# Designing a minibinder against a HIT family protein

How can a small protein grip a surface where greasy side chains lie among acids, bases and hydroxyl groups? That is the problem at this largely helical site on a HIT family protein from Bacteroidota.

Target sequence: MASIFTKIINGEIPSYKIAENDQYIAILDAFPLVEGHVLVIPKQEVDKIFDLDKETYSGLMDFAYDIAKAIEKAIPCLRVGVAVVGLEVPHVHVHLVPLNSMDDINFKNPKLQLDSTQMYVIAEKIKSSL

Starting 72-residue binder: GNFEGRVNRLTYRVLLFLAKDMGDEELEKELKDVESEEEFEEVKEKIIKKAVDWLKENGINTSFEELYKLIQ

The predicted pose of the binder on its target:
């Protein structure tokens, strides 16, 4: 059965897309830790990041680098934190989290409840900073 | 431009991107041609008013006041 990220990539489930090419996509996390929390995802459905071949892994991180730079321009933060976990969804995704404190990248925190206008504008701010 | 640098660069870029998303070449040109804060505010309000309707047609229900505040 296809992962939720593959369904998003195929257009079956809506998302707030930041950027996309033939191999990768960046979307807002639907249940963000903070404003500007982005997921960078390879279109190839692989469970574990280190099971990716090195070319795909390297391209994923290069793509994430460009997205992180856009986040820094668009979202007030001290820096962008990077995390890979993947225990809940068996499809590689890189978390890019705008940080103002160590606690901002705490996956036990309650997730923000942002409405569609807020999510749309956050995505537009990041996209316009690419 | 020089005026572009005097306003919040992010706000300007978001408005430009929004005009492009709507396919409104006239508003895009009006924004690029702005020479004063008064003109910028007028064009910003035009873009936001049109965007409210456009977003509703695209499934995002919003108001002028909400969108104006978020883009600032």
């Amino acid at each position: 059965m296809a992962s939720i990220f593959t369904k998003i990539i195929n257009g079956e489930i809506p998302s707030y897309k930041i950027a996309e090419n033939d191999q990768y996509i960046a979307i807002l996390d639907a249940f963000p830790l903070v404003e500007g929390h982005v997921l960078v995802i390879p279109k190839q459905e692989v469970d574990k990041i280190f099971d990716l071949d090195k070319e795909t892994y390297s391209g994923l991180m290069d793509f994430a680098y460009d997205i992180a730079k856009a986040i820094e321009k668009a979202i007030p933060c001290l820096r962008v934190g990077v995390a890979v976990v993947g225990l809940e969804v068996p499809h590689v995704h890189v978390h890019l989290v705008p940080l103002n404190s160590m606690d901002d990248i705490n996956f036990k925190n309650p997730k923000l409840q942002l409405d569609s206008t807020q999510m749309y504008v956050i995505a537009e701010k990041i996209k316009s900073s690419l | 431009g020089n005026f572009e640098g005097r306003v919040n660069r992010l706000t300007y870029r978001v408005l430009l991107f929004l005009a492009k998303d709507m396919g409104d070449e006239e508003l895009e040109k009006e924004l690029k041609d702005v020479e004063s804060e008064e003109e910028f505010e007028e064009v910003k309000e035009k873009i936001i008013k049109k965007a409210v309707d456009w977003l509703k047609e695209n499934g995002i229900n919003t108001s002028f006041e909400e969108l104006y505040k978020l883009i600032q």

All structures here are computed, so every effect on binding is a prediction, not a measurement. Each candidate is made from, and compared with, the incumbent, the best design so far. Edited residues always belong to the binder.

## Helix 2 and the target's charged patch

What follows from F17->Y with L67->K, when F17 rests on target E124, K127 and S128, and L67 only grazes target T117 and V121?

The pair is predicted to weaken binding greatly. No reliable placement emerges, so contacts cannot show whether the added hydroxyl or the new charge is responsible.

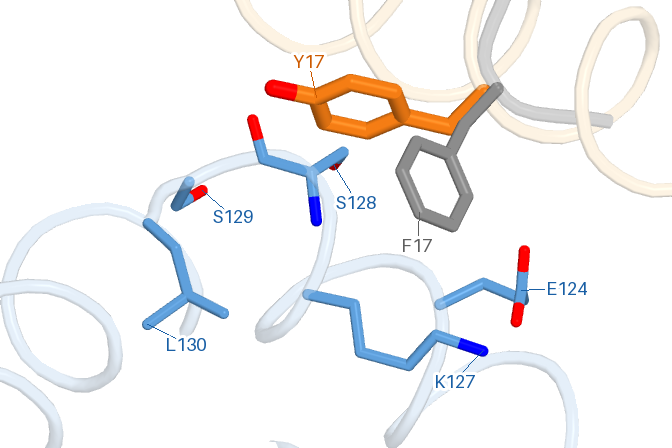
F17->Y overlaid on the earlier pose near target E124, K127 and S128, with the old side chain gray, the new one orange and target residues blue. Dashes in these pictures mark polar contacts in a single prediction; the text goes by what most predictions agree on, which may be fewer bonds.

What if that same phenylalanine takes the edit F17->R, alongside K32->E at a helix 3 position with no lasting target contact?

This candidate is predicted to bind far better and becomes the incumbent. R17 lies against target E124 and K127, while E32 stays off the interface. Arginine may suit the acidic E124 despite the positive K127 nearby, though the two edits are not separated.

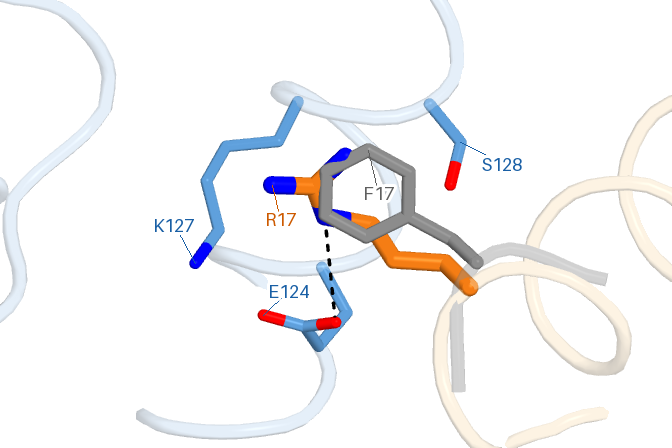
F17->R beside target E124, K127 and S128.

## Helices 4 and 5, facing target D115 to V121

How do E66->Q and Y68->E fare, given that E66 touches target T117 close to the acidic D115, and Y68 has no regular partner on the target?

The modelled interface improves, and both edits are kept. Q66 still touches T117 and hydrogen-bonds to D115, plausibly replacing repulsion with attraction, although E68 may contribute. Elsewhere, binder R13 regains hydrogen bonds to target S128 and S129, and binder R17 reaches S128.

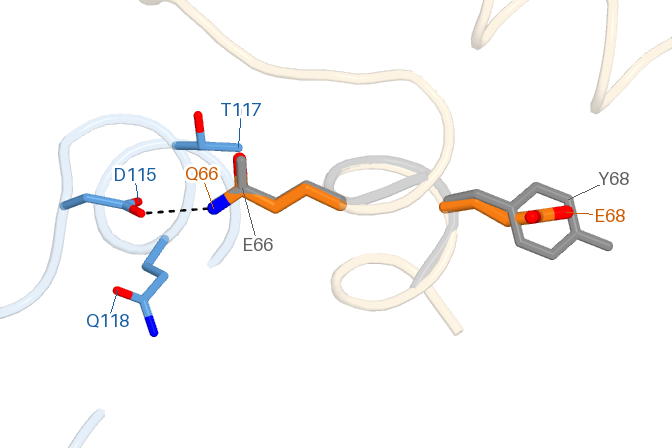
E66->Q and Y68->E with target D115, T117 and Q118.

What does L55->Y do where the helix 4 leucine leans on target Y120?

Binding is predicted to be far worse, and the binder's position becomes uncertain. The larger, more polar ring probably fits poorly in the leucine's space.

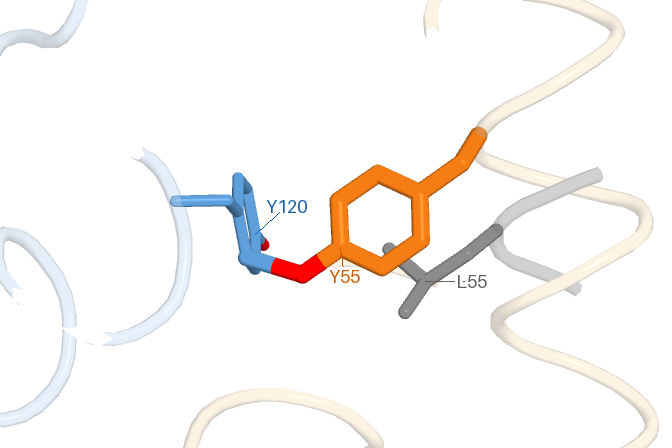
L55->Y beside target Y120.

What about L55->V at that Y120 contact, plus L70->I, where L70 covers target T117, Q118 and V121 and has a backbone hydrogen bond to K125?

By the model, this candidate is much less likely to bind and has no dependable pose. Both replacements are hydrophobic but branch nearer the backbone, suggesting that shape matters at one position or both.

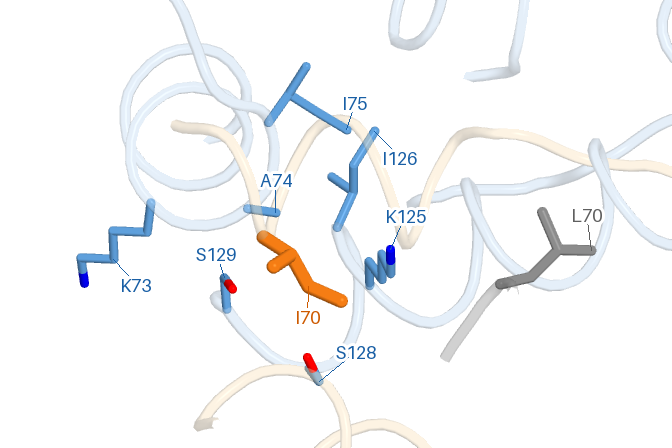
L70->I overlaid on the earlier pose, with target residues including A74 and K125.

## Along helix 2 and around target Y120

What happens with R13->M and L55->P, when R13 hydrogen-bonds to target S129 and the S128 backbone, and L55 meets target Y120?

The modelled interface deteriorates sharply, leaving no trustworthy arrangement. Methionine cannot reproduce arginine's hydrogen bonds, and proline may disrupt helix 4; either could account for the loss.

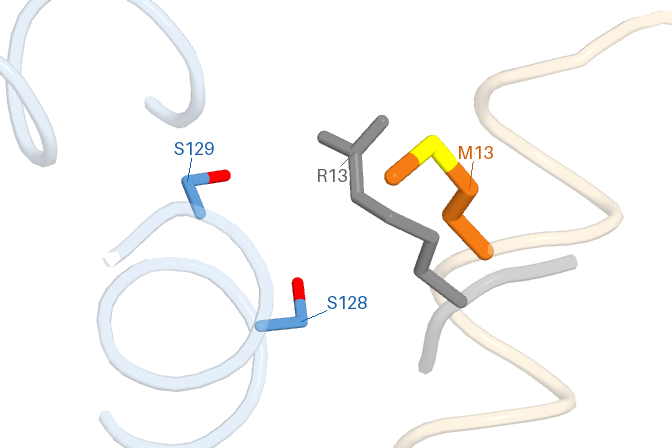
R13->M overlaid on the earlier pose beside target S128 and S129.

Binder L18 also touches target Y120, so how does L18->M compare?

It is predicted to strengthen binding and joins the incumbent. M18 has the same partner, so the contacts alone do not explain the gain. Its flexible, sulfur-bearing chain may settle more comfortably against the aromatic ring.

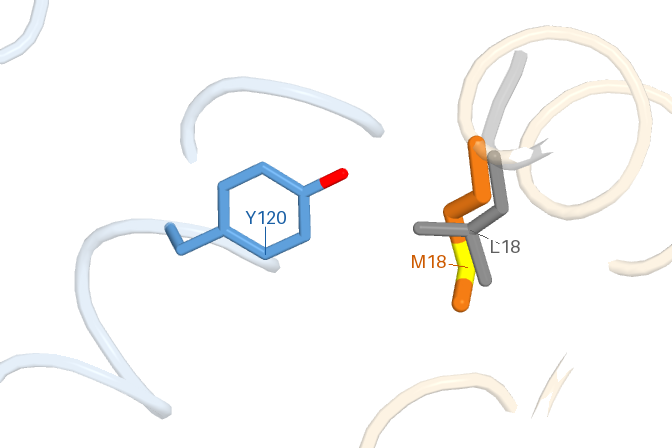
L18->M beside target Y120.

In this incumbent, R17 forms a salt bridge with target E124 and touches K127 and S128, while D21 hydrogen-bonds to target Y120 near E124. What comes of R17->M with D21->G?

The candidate is predicted to bind worse. M17 retains K127 and S128 but not the salt bridge, and G21 makes no persistent contact. Those lost polar links, or glycine's tendency to loosen helices, may outweigh any relief from removing an acid near E124.

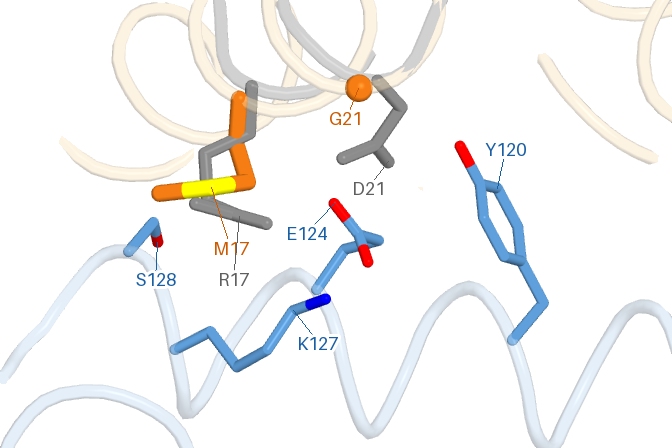
R17->M and D21->G with target Y120, E124, K127 and S128.

How does the site take L10->Y and V14->F, where L10 sits against target A74 and K125, and V14 against target E124 and K125?

Predicted binding weakens greatly, and the model cannot place the binder with confidence. One or both rings may be too bulky for helix 2 to lie close to the target.

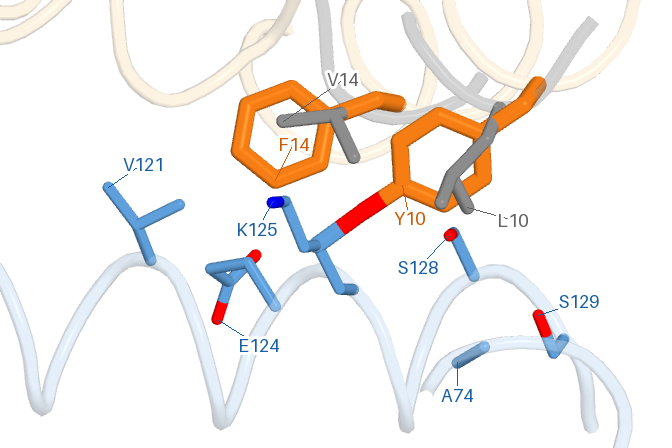
L10->Y and V14->F with target residues including A74, E124 and K125.

What if R17->H replaces the arginine paired with target E124, and M18->F replaces the methionine on target Y120?

The modelled interface deteriorates severely. H17 touches target K127 and S128 without a salt bridge, while F18 touches both Y120 and E124. Histidine is shorter and usually neutral, and the rigid phenylalanine may fit awkwardly despite its extra contact.

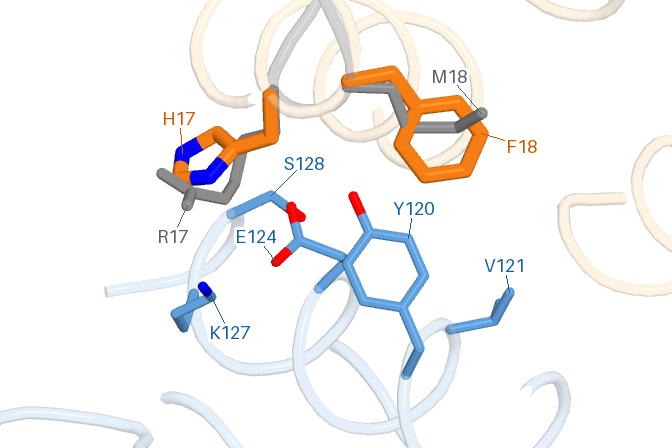
R17->H and M18->F with target residues including Y120, E124 and K127.

## The loop and the surrounding helices

Where do L55->A and I71->E lead, with L55 lying on target Y120 and I71, in helix 5, on target V121?

The candidate is far less likely to bind, by the model, and finds no convincing position. Alanine probably leaves a gap, and glutamate brings charge to a nonpolar contact, but their effects cannot be told apart.

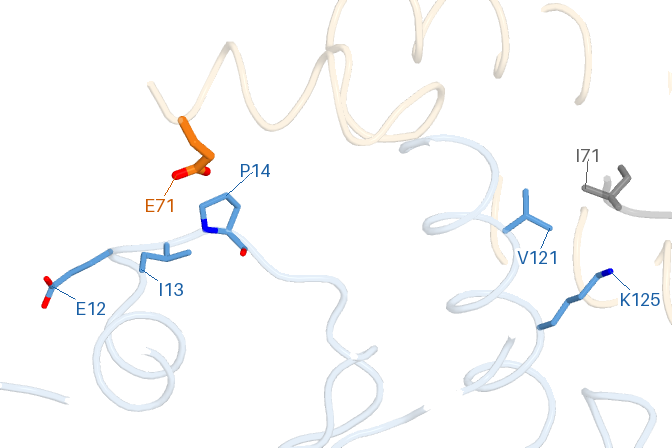
I71->E overlaid on the earlier pose, with target residues including V121 and K125.

What is the effect of I60->S, at a loop residue nestled against target S116, T117 and Y120?

This edit alone is predicted to weaken binding greatly, with no clear docking arrangement. Small, polar serine presumably cannot supply the surface that isoleucine spreads across those residues.

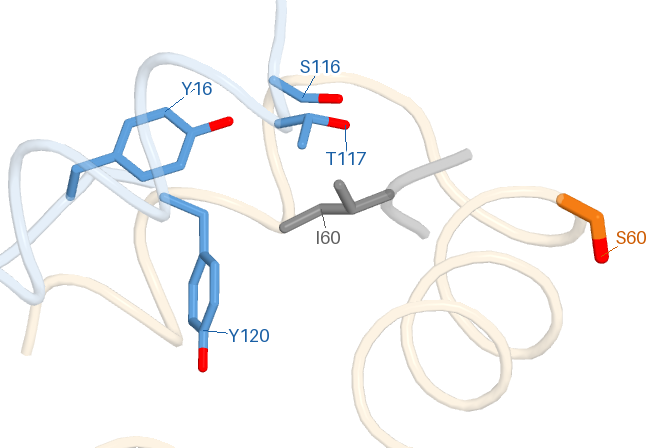
I60->S overlaid on the earlier pose near target Y16, S116, T117 and Y120.

How about R13->A with I71->E, where R13 hydrogen-bonds to the target S128 backbone and I71 contacts target V121?

Modelled binding is much worse, and the complex is poorly defined. Alanine's side chain cannot make that hydrogen bond. I71->E is also suspect, since both candidates carrying it fare badly, but neither isolates it.

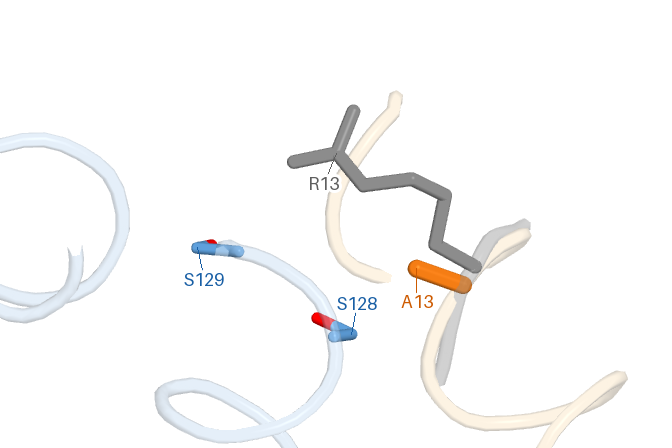
R13->A overlaid on the earlier pose beside target S128 and S129.

What does R17->Y do by itself, in place of the arginine that bridges to target E124 and touches K127 and S128?

It is predicted to weaken binding. Y17 keeps K127 and S128 but loses E124. With no accompanying edit, this is the clearest sign that arginine's advantage may come from its charge pairing.

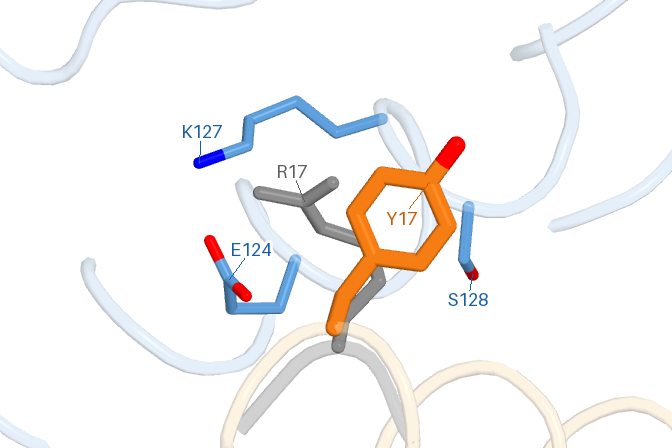
R17->Y beside target E124, K127 and S128.

What results from W54->Y and T62->V, when W54 presses on target Y120 and the loop's T62 touches and hydrogen-bonds to target T117?

The candidate is predicted to bind far worse, without a reliable pose. Valine resembles threonine in shape but lacks its hydroxyl, and tyrosine offers less ring surface than tryptophan. Either loss could matter.

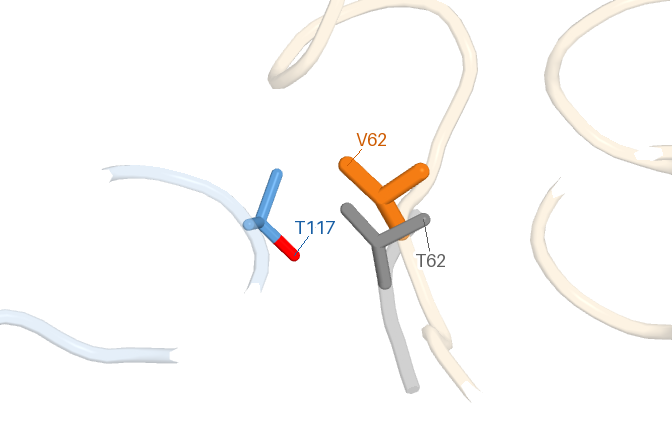
T62->V beside target T117.

How do V14->N and I71->Y compare, given that V14 adjoins target E124 and K125, and I71 adjoins target V121?

The modelled interface deteriorates greatly, and its geometry is uncertain. Asparagine is polar and less comfortable in a helix, while tyrosine may crowd V121.

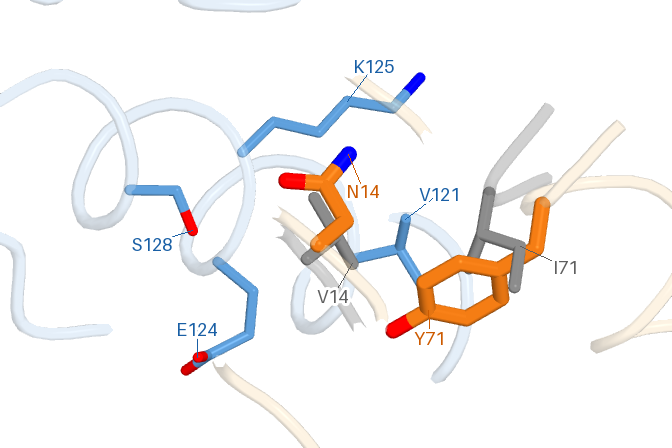
V14->N and I71->Y with target V121, E124, K125 and S128.

## The whole interface

The best design carries F17->R, K32->E, E66->Q, Y68->E and L18->M. It is predicted to bind far better than the starting binder, with a confidently modelled interface.

Its sequence: GNFEGRVNRLTYRVLLRMAKDMGDEELEKELEDVESEEEFEEVKEKIIKKAVDWLKENGINTSFEQLEKLIQ

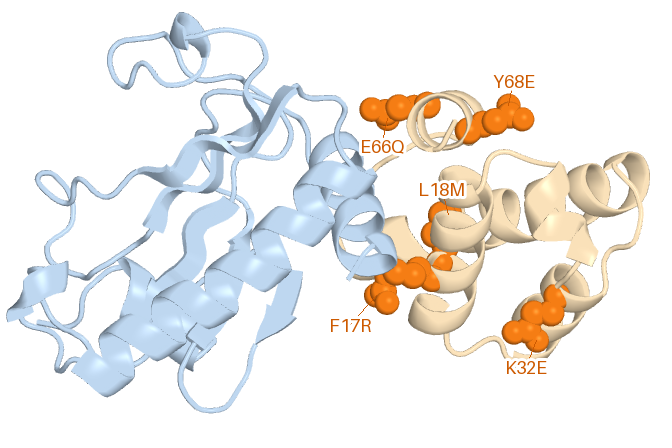
The final complex, with the target pale blue, the binder pale orange and side chains that differ from the start as orange spheres.

What does this target want from a binder?

The predictions favor a hydrophobic cradle for target Y120, built from binder M18, W54, L55 and I60. Aliphatic side chains extend it, with binder L70 and I71 over target V121, and binder L10 and V14 along target K125.

Around that core, they favor matched polar partners: arginine at binder position 17 for target E124, a neutral amide at 66 for target D115, and hydrogen bonds from binder R13, D21 and T62 to target S128, Y120 and T117, respectively.

Single edits give the firmest guidance, favoring methionine over leucine at 18 and arguing against tyrosine at 17 or 55 and serine at 60. Paired edits suggest, less certainly, avoiding rings at 10 and 14, smaller residues or proline at 55, charge or extra bulk at 71, and the removal of hydrogen-bonding groups at the rim.